Client: The target is a DUF2059 domain-containing protein from Chitinophaga.

Target sequence: MKKILFFFAFFLGVHAVQAQASKAPLQDLSGVTTSIMSKLSAKLGLTEVQQPKLTTLVTNFLTQKEQILPLQDTNPTAYTKKLASMQHGLFGAFKRILQADQYTALEALKPPANDVTNVLSKLFY

Starting nanobody, numbered sequentially: QVQLVESGGGLVQAGGSLRLSCAASGRTISTYLMGWFRQAPGKERESVAAISPIGGIPHYADSVKGRFTISRDNSKNTVYLQMNSLKPEDTAVYYCAADDLNDFSPSGFKEYWGQGTQVTVSS

Predicted complex (target, then binder):
Amino acid sequence: MKKILFFFAFFLGVHAVQAQASKAPLQDLSGVTTSIMSKLSAKLGLTEVQQPKLTTLVTNFLTQKEQILPLQDTNPTAYTKKLASMQHGLFGAFKRILQADQYTALEALKPPANDVTNVLSKLFY
Amino acid sequence: QVQLVESGGGLVQAGGSLRLSCAASGRTISTYLMGWFRQAPGKERESVAAISPIGGIPHYADSVKGRFTISRDNSKNTVYLQMNSLKPEDTAVYYCAADDLNDFSPSGFKEYWGQGTQVTVSS
Repeated sequence: MKKILFFFAFFLGVHAVQAQASKAPLQDLSGVTTSIMSKLSAKLGLTEVQQPKLTTLVTNFLTQKEQILPLQDTNPTAYTKKLASMQHGLFGAFKRILQADQYTALEALKPPANDVTNVLSKLFY
Repeated sequence: QVQLVESGGGLVQAGGSLRLSCAASGRTISTYLMGWFRQAPGKERESVAAISPIGGIPHYADSVKGRFTISRDNSKNTVYLQMNSLKPEDTAVYYCAADDLNDFSPSGFKEYWGQGTQVTVSS
């Protein structure tokens, strides 16, 4: 089994109110995941078997993406490579789980790179 | 390797209840998507319920919503299916399944199945 890093350990000890730079920004991952899955379910017509699989994948992807966010500042090349690898795995998993027409519809949902208002940008970028 | 062993099946009258258990061994399943499937004779295997990893959001087939409840106890490495208001149509072999969806490498995703437990609902 691949070891799941205790990513929540980065949040232990960072509850101080001080403007401490080591504290990673907290995202409402539950709310973001819900928004993403509402959109994907509606646009792709997800089945009952597909829905928990995609929800789990999206949750895991966003959690792991948040864990690597500090690399954007400290080693941007490593960040870009790690994110690209994770996205390759995510979309490969989507392709295995979705039917061909659903996957085509997913690709058509890719937002423009500068669209910060589309919640799906968190998967594609 | 993960081994999954279902238990708790049996014969029950319509309107009755059963609780299925799926005990996992070999690895912890706290990060796996866990699910219950069923297969009646001559029919295709169908999804019944699933529960996401830690903090688990449940998902149910329309045919069992309101009657079945999936839950997990990560300290016991076990998943449960509480089946209430059973109908003869619920008669099937019930299978536990585990999906490891945490590794985004090309070969990271793995799927495991139990041997099944028979549930028979008499009218």

Consultant: Every structure and binding effect here is a computed prediction, not a measurement.

Client: True or false: in the first trial, F104T with P106F would outperform the starting nanobody.

Consultant: False, it is predicted to underperform. The binder's F104, in CDR3, lies against target L57, N60, F61, Q64, G89 and L90, while its P106 only grazes target R96. Small, polar threonine probably cannot cover that largely hydrophobic patch, but the variant has no reliable pose, and either change could matter.

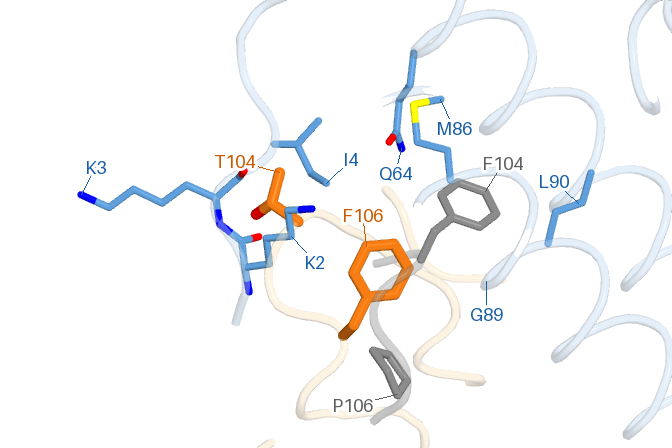
F104T and P106F overlaid on the starting pose near target Q64, M86, G89 and L90, with old side chains gray, new ones orange and target residues blue. Throughout, dashed lines are the polar contacts of just the one model drawn; the description keeps to bonds found in a majority of the models.

Client: Hypothetically, would T31D, H59R and D103S make binding worse or better?

Consultant: Worse, by prediction, with no dependable placement. Of these binder residues, only H59 in CDR2 has a steady contact, against target P52. A long, charged arginine may suit that spot less than a compact ring, though it isn't tested alone.

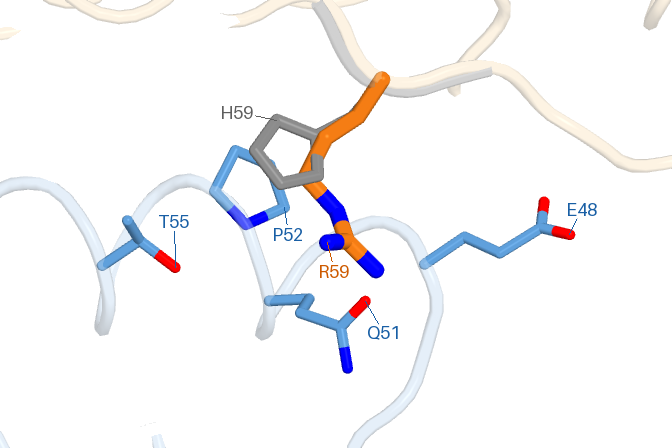
H59R overlaid near target E48, Q51, P52 and T55.

Client: I'm curious whether L33V, H59Q and L101Q leave the target bound more firmly.

Consultant: No, much less firmly in the prediction, and the pose is uncertain. The binder's L33, in CDR1, and H59 both rest on target P52, with L33 also touching K53. Its L101, in CDR3, meets target K53, T56 and L57. Shorter or more polar replacements plausibly weaken this central packing.

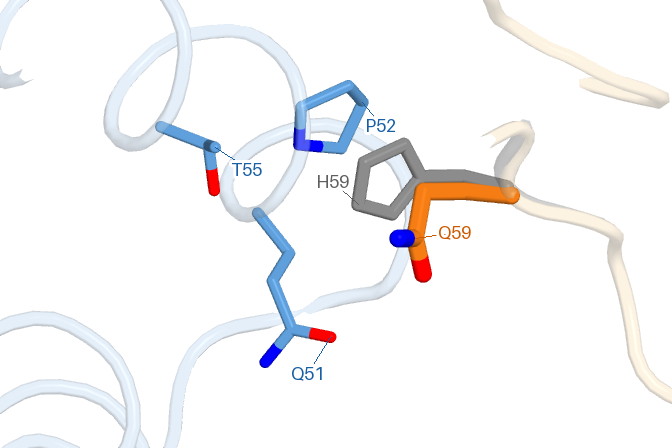
H59Q overlaid near target Q51, P52 and T55.

Client: Would F104A with F109I be a stronger or a weaker candidate?

Consultant: Weaker, it seems, with no clear computed pose. Both changes remove CDR3 rings: F104 from the patch around target F61, and F109 from target L57, A93 and R96. The smaller side chains probably bury less surface.

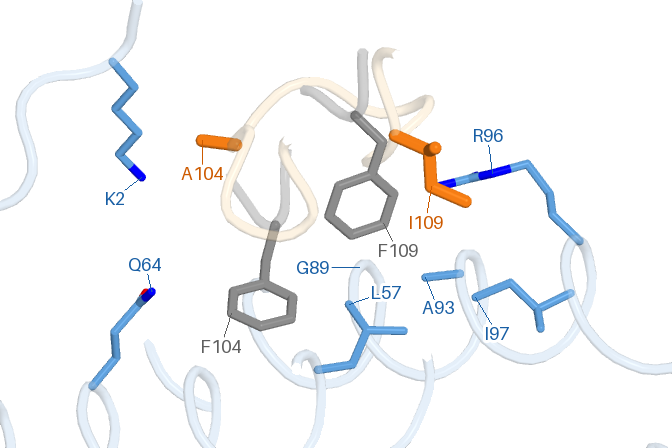
F104A and F109I overlaid near target L57, Q64, G89, A93 and R96.

Client: True or false: R27E, L33P and D103E would outperform the current lead, still the starting design.

Consultant: False, it is predicted to underperform badly and finds no convincing pose. The binder's R27 and D103 have no lasting target contacts, so suspicion falls on L33P. Proline could both forfeit the packing on target P52 and K53 and distort the binder's backbone.

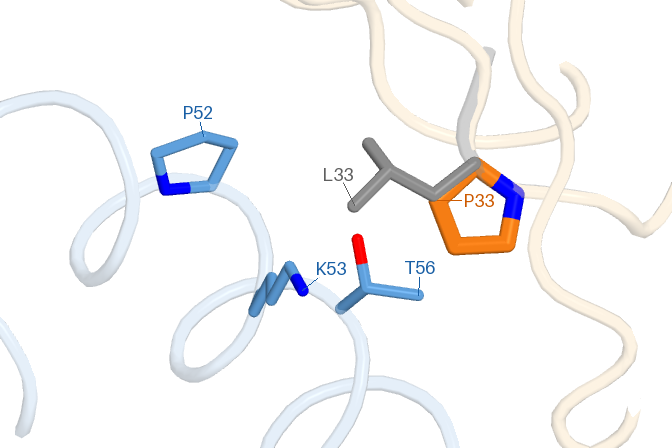
L33P overlaid near target P52, K53 and T56.

Client: Hypothetically, would G55L make binding worse or better?

Consultant: Better, the prediction says, and it becomes the current lead. Glycine at this CDR2 position makes no steady contact, whereas leucine reaches target L29, S30 and T59, probably covering unused helix surface. Nearby, binder I57 now packs against target T55, and binder H59 hydrogen-bonds to it. The gain comes even though binder L101 leaves target L57 and binder N102 loses a backbone hydrogen bond with target Q64.

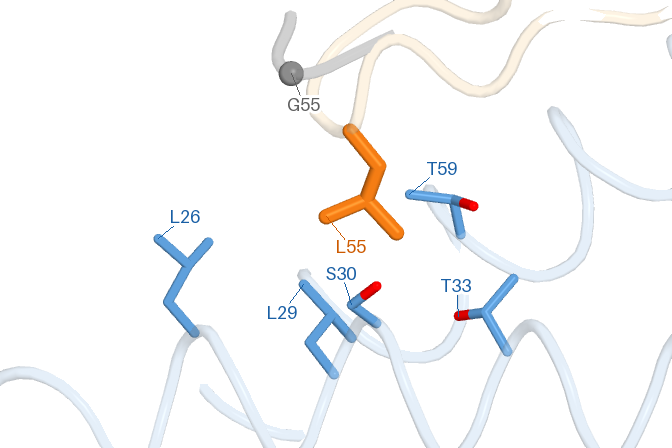
G55L among target L26, L29, S30, T33 and T59.

Client: Does L33F with L55A leave the target bound more firmly than the current lead does?

Consultant: No, less firmly, as modelled. The binder's F33 keeps target P52 and K53 and adds T56, but alanine at 55 gives up the leucine's contacts. The pose shifts: binder K65 gains a salt bridge to target E48, while CDR2 loses packing on target P52, T55 and T56. New contacts apparently fail to repay that loss.

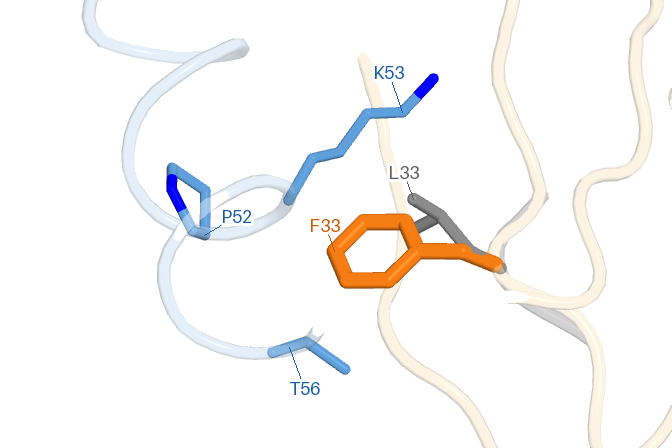
L33F beside target P52, K53 and T56.

Client: Would L33W alone be a stronger or a weaker candidate?

Consultant: Far weaker, it seems, with no trustworthy predicted pose. This single change shows how sensitive binder position 33 is. Leucine fits against target P52 and K53, and tryptophan is probably too bulky for the space.

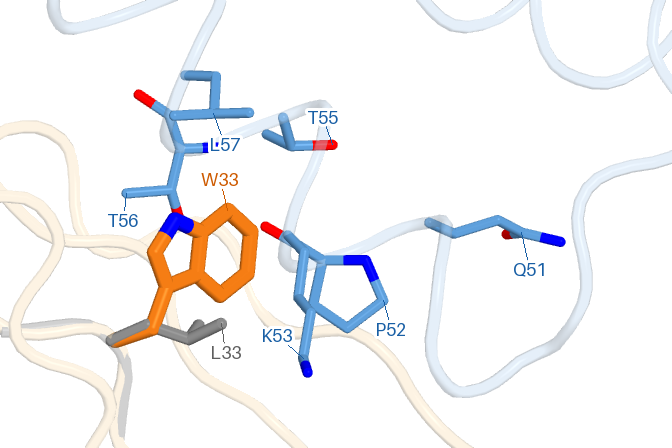
L33W overlaid near target P52, K53 and T56.

Client: True or false: Y32L, S52A and D99E would outperform the current lead.

Consultant: True, by prediction, and all three carry forward. In CDR3, E99 keeps aspartate's salt bridge to target K53 and also packs against that lysine, perhaps thanks to its extra length. Binder I57 gains target T33. Binder position 32 still lacks steady contact, and 52 still only brushes target T55 and T56. The credit can't be assigned to one change.

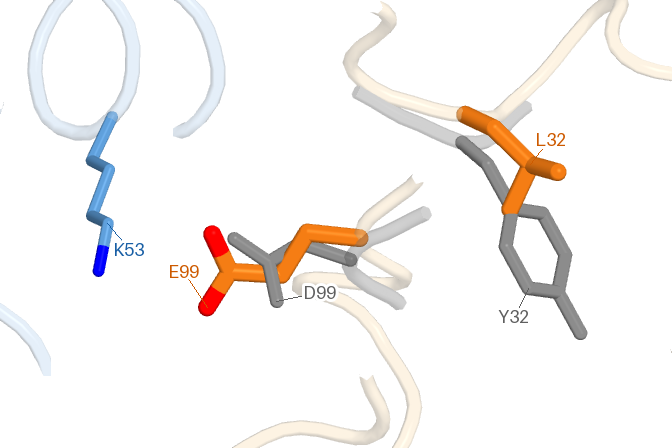
D99E and Y32L, with target K53.

Client: Hypothetically, would N102Q with D103F make binding worse or better?

Consultant: Better, as computed, so this is now the current lead. Binder position 102 loses its hydrogen bond to target N60. However, 103 goes from an aspartate with no steady contact to a ring lying against target L57, N60, F61, Q64, M86, G89 and L90. That is largely the patch binder F104 covers in the starting design, and F104 now loses a contact with target A93. The new ring seems the likelier source of the gain, though neither change is isolated.

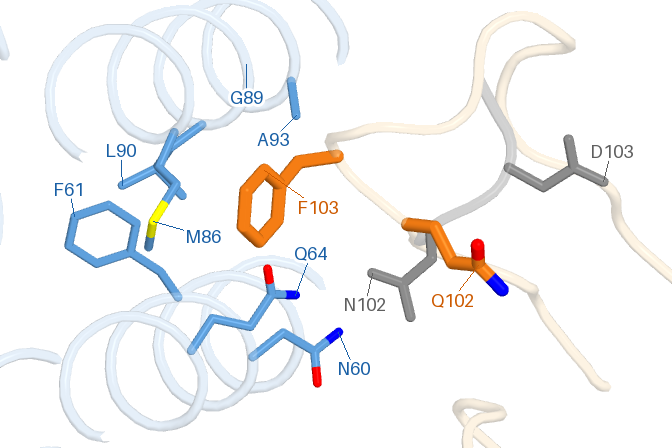
D103F and N102Q near target N60, F61, Q64, M86 and L90.

Client: I'm curious whether L33F, L55V and L101Y leave the target bound more firmly.

Consultant: No, far less firmly in the prediction, which settles on no pose. The binder's L33 and L101 both touch target K53, so two rings there may crowd each other. Valine also shortens the side chain facing target L29, S30, T33 and T59.

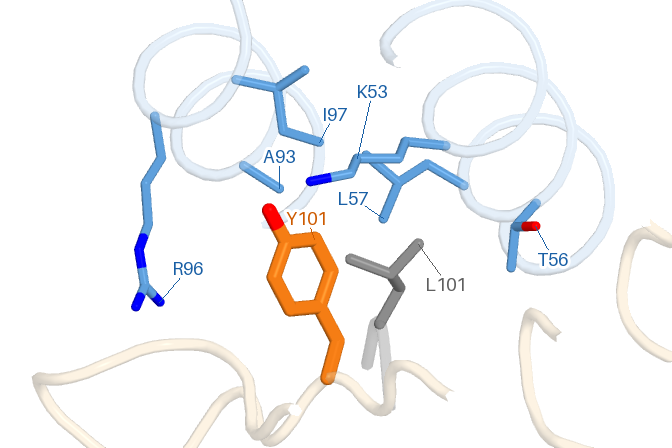
L101Y overlaid near target K53, T56 and L57.

Client: Would L55E with E99I be a stronger or a weaker candidate?

Consultant: Much weaker, it seems, and the modelled placement is unreliable. L55E puts a charge against the uncharged surface around target L29, while E99I removes the acid paired with target K53. Either mismatch could be costly.

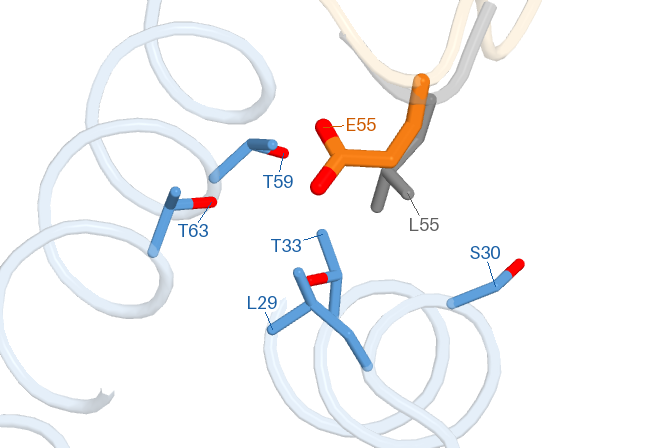
L55E overlaid near target L29, S30, T33 and T59.

Client: True or false: G108Q would outperform the current lead.

Consultant: False, the two are predicted to roughly tie, and the current lead stays. This CDR3 glycine just skims target R96, and glutamine finds no steady partner. Binder F103 loses target L57, apparently at little cost.

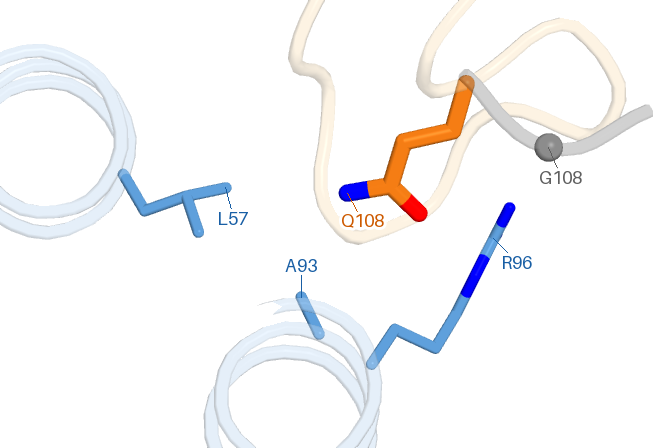
G108Q near target L57, A93 and R96.

Client: Hypothetically, would L55V with S105G make binding worse or better?

Consultant: Neither, by prediction, so they aren't kept. Valine holds on to target L29, S30 and T59, dropping only T33, and binder position 105 has no steady contact either way. Valine thus seems tolerable, which points to the two rings in the earlier L33F, L55V and L101Y trial.

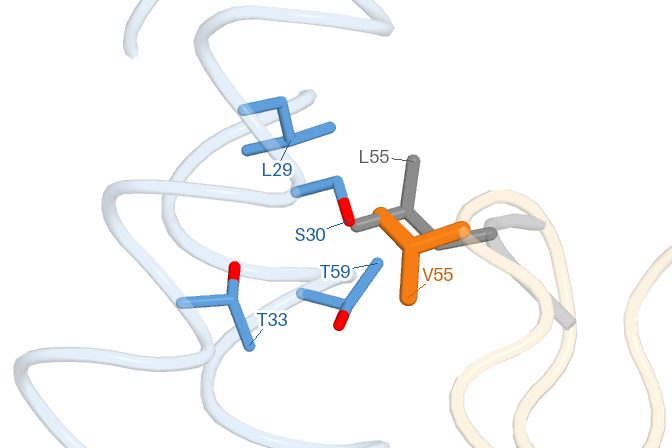
L55V beside target L29, S30, T33 and T59.

Client: Do L33Y, I57Y and L101R leave the target bound more firmly?

Consultant: No, the prediction is far less firmly, without a credible pose. Tyrosines add bulk where binder L33 meets target P52 and K53, and where binder I57 meets target T33 and T55. Arginine at 101 brings positive charge close to target K53. Crowding and repulsion are both plausible.

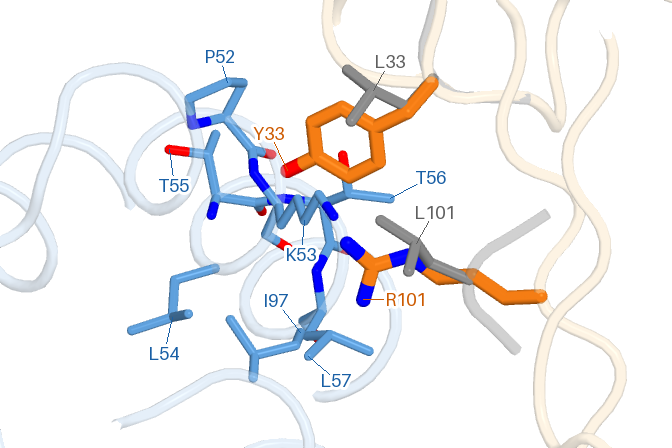
L101R and L33Y overlaid near target P52, K53, T56 and L57.

Client: Would L55F with F109W be a stronger or a weaker candidate?

Consultant: Stronger, it seems from the prediction, and both join the current lead. The binder's F55 keeps the leucine's contacts and extends to target L26 and T63, while W109 covers target A93, R96 and I97 as phenylalanine does. Binder I54 gains target T63 and binder P106 gains target R96, though E99's packing on target K53 and F103's on target L57 lapse. These outer sites appear to have room for large rings, but each change's share is unknown.

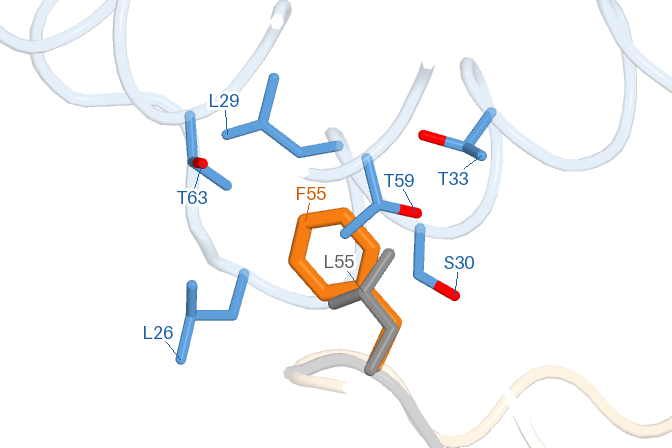
L55F among target L26, L29, S30, T33, T59 and T63.

Client: True or false: F104Y would outperform the current lead.

Consultant: False, they are predicted to be about level, so F104 stays. With binder F103 on the main patch, F104 rests only on target M86. Tyrosine trades that for a glancing contact with target Q64, suggesting that this position is now peripheral.

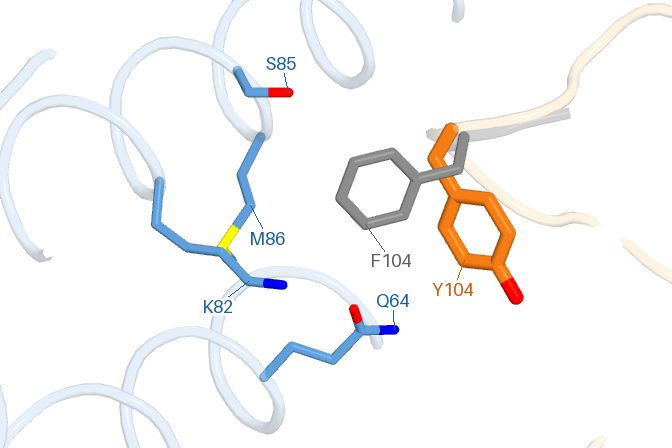
F104Y near target Q64, K82, S85 and M86.

Client: Hypothetically, would F55G with E99F make binding worse or better?

Consultant: Much worse, as computed. Glycine abandons the ring's broad contact and merely grazes target S30. The binder's F99 still touches target K53 but cannot form a salt bridge, and its L101 loses a backbone hydrogen bond to target N60. Losing packing and charge pairing together probably explains the drop.

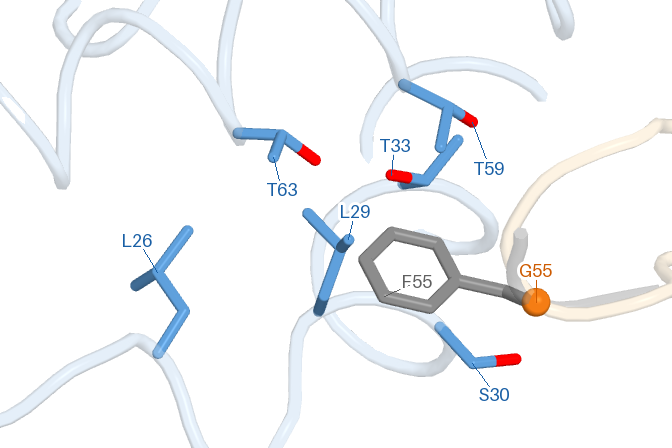
F55G near target L26, L29, S30, T33, T59 and T63.

Client: Which design comes out best overall?

Consultant: The one carrying Y32L, S52A, G55F, D99E, N102Q, D103F and F109W. It is predicted to bind far better than the start, with a confidently modelled interface.

Final sequence: QVQLVESGGGLVQAGGSLRLSCAASGRTISTLLMGWFRQAPGKERESVAAIAPIFGIPHYADSVKGRFTISRDNSKNTVYLQMNSLKPEDTAVYYCAAEDLQFFSPSGWKEYWGQGTQVTVSS

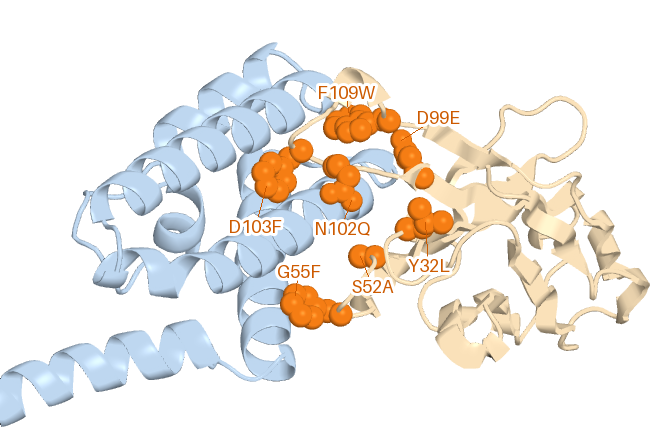
The final complex, with the target pale blue, the binder pale orange and the changed side chains as orange spheres.

Client: What does this target want from a binder?

Consultant: The predictions favor large hydrophobic side chains at three sites on its helices. Binder position 55 does best with phenylalanine, against target L26, L29, S30, T33, T59 and T63. A CDR3 ring, here F103, covers the patch around target F61, M86 and L90, and an aromatic at 109 lies on target A93, R96 and I97.

Between them, the predictions favor a close fit: binder leucines at 33 and 101 around target P52, K53 and T56, an acid at 99 paired with target K53, and I57 and H59 against target T55. Binder positions 105 and 108 look more forgiving, as does 104 once F103 is present.

Avoid bulk at binder position 33, especially tryptophan. On the evidence of combined changes, also avoid a tiny or charged residue at 55, losing the acid at 99, replacing L101 or H59, and leaving the patch around target F61 without a ring.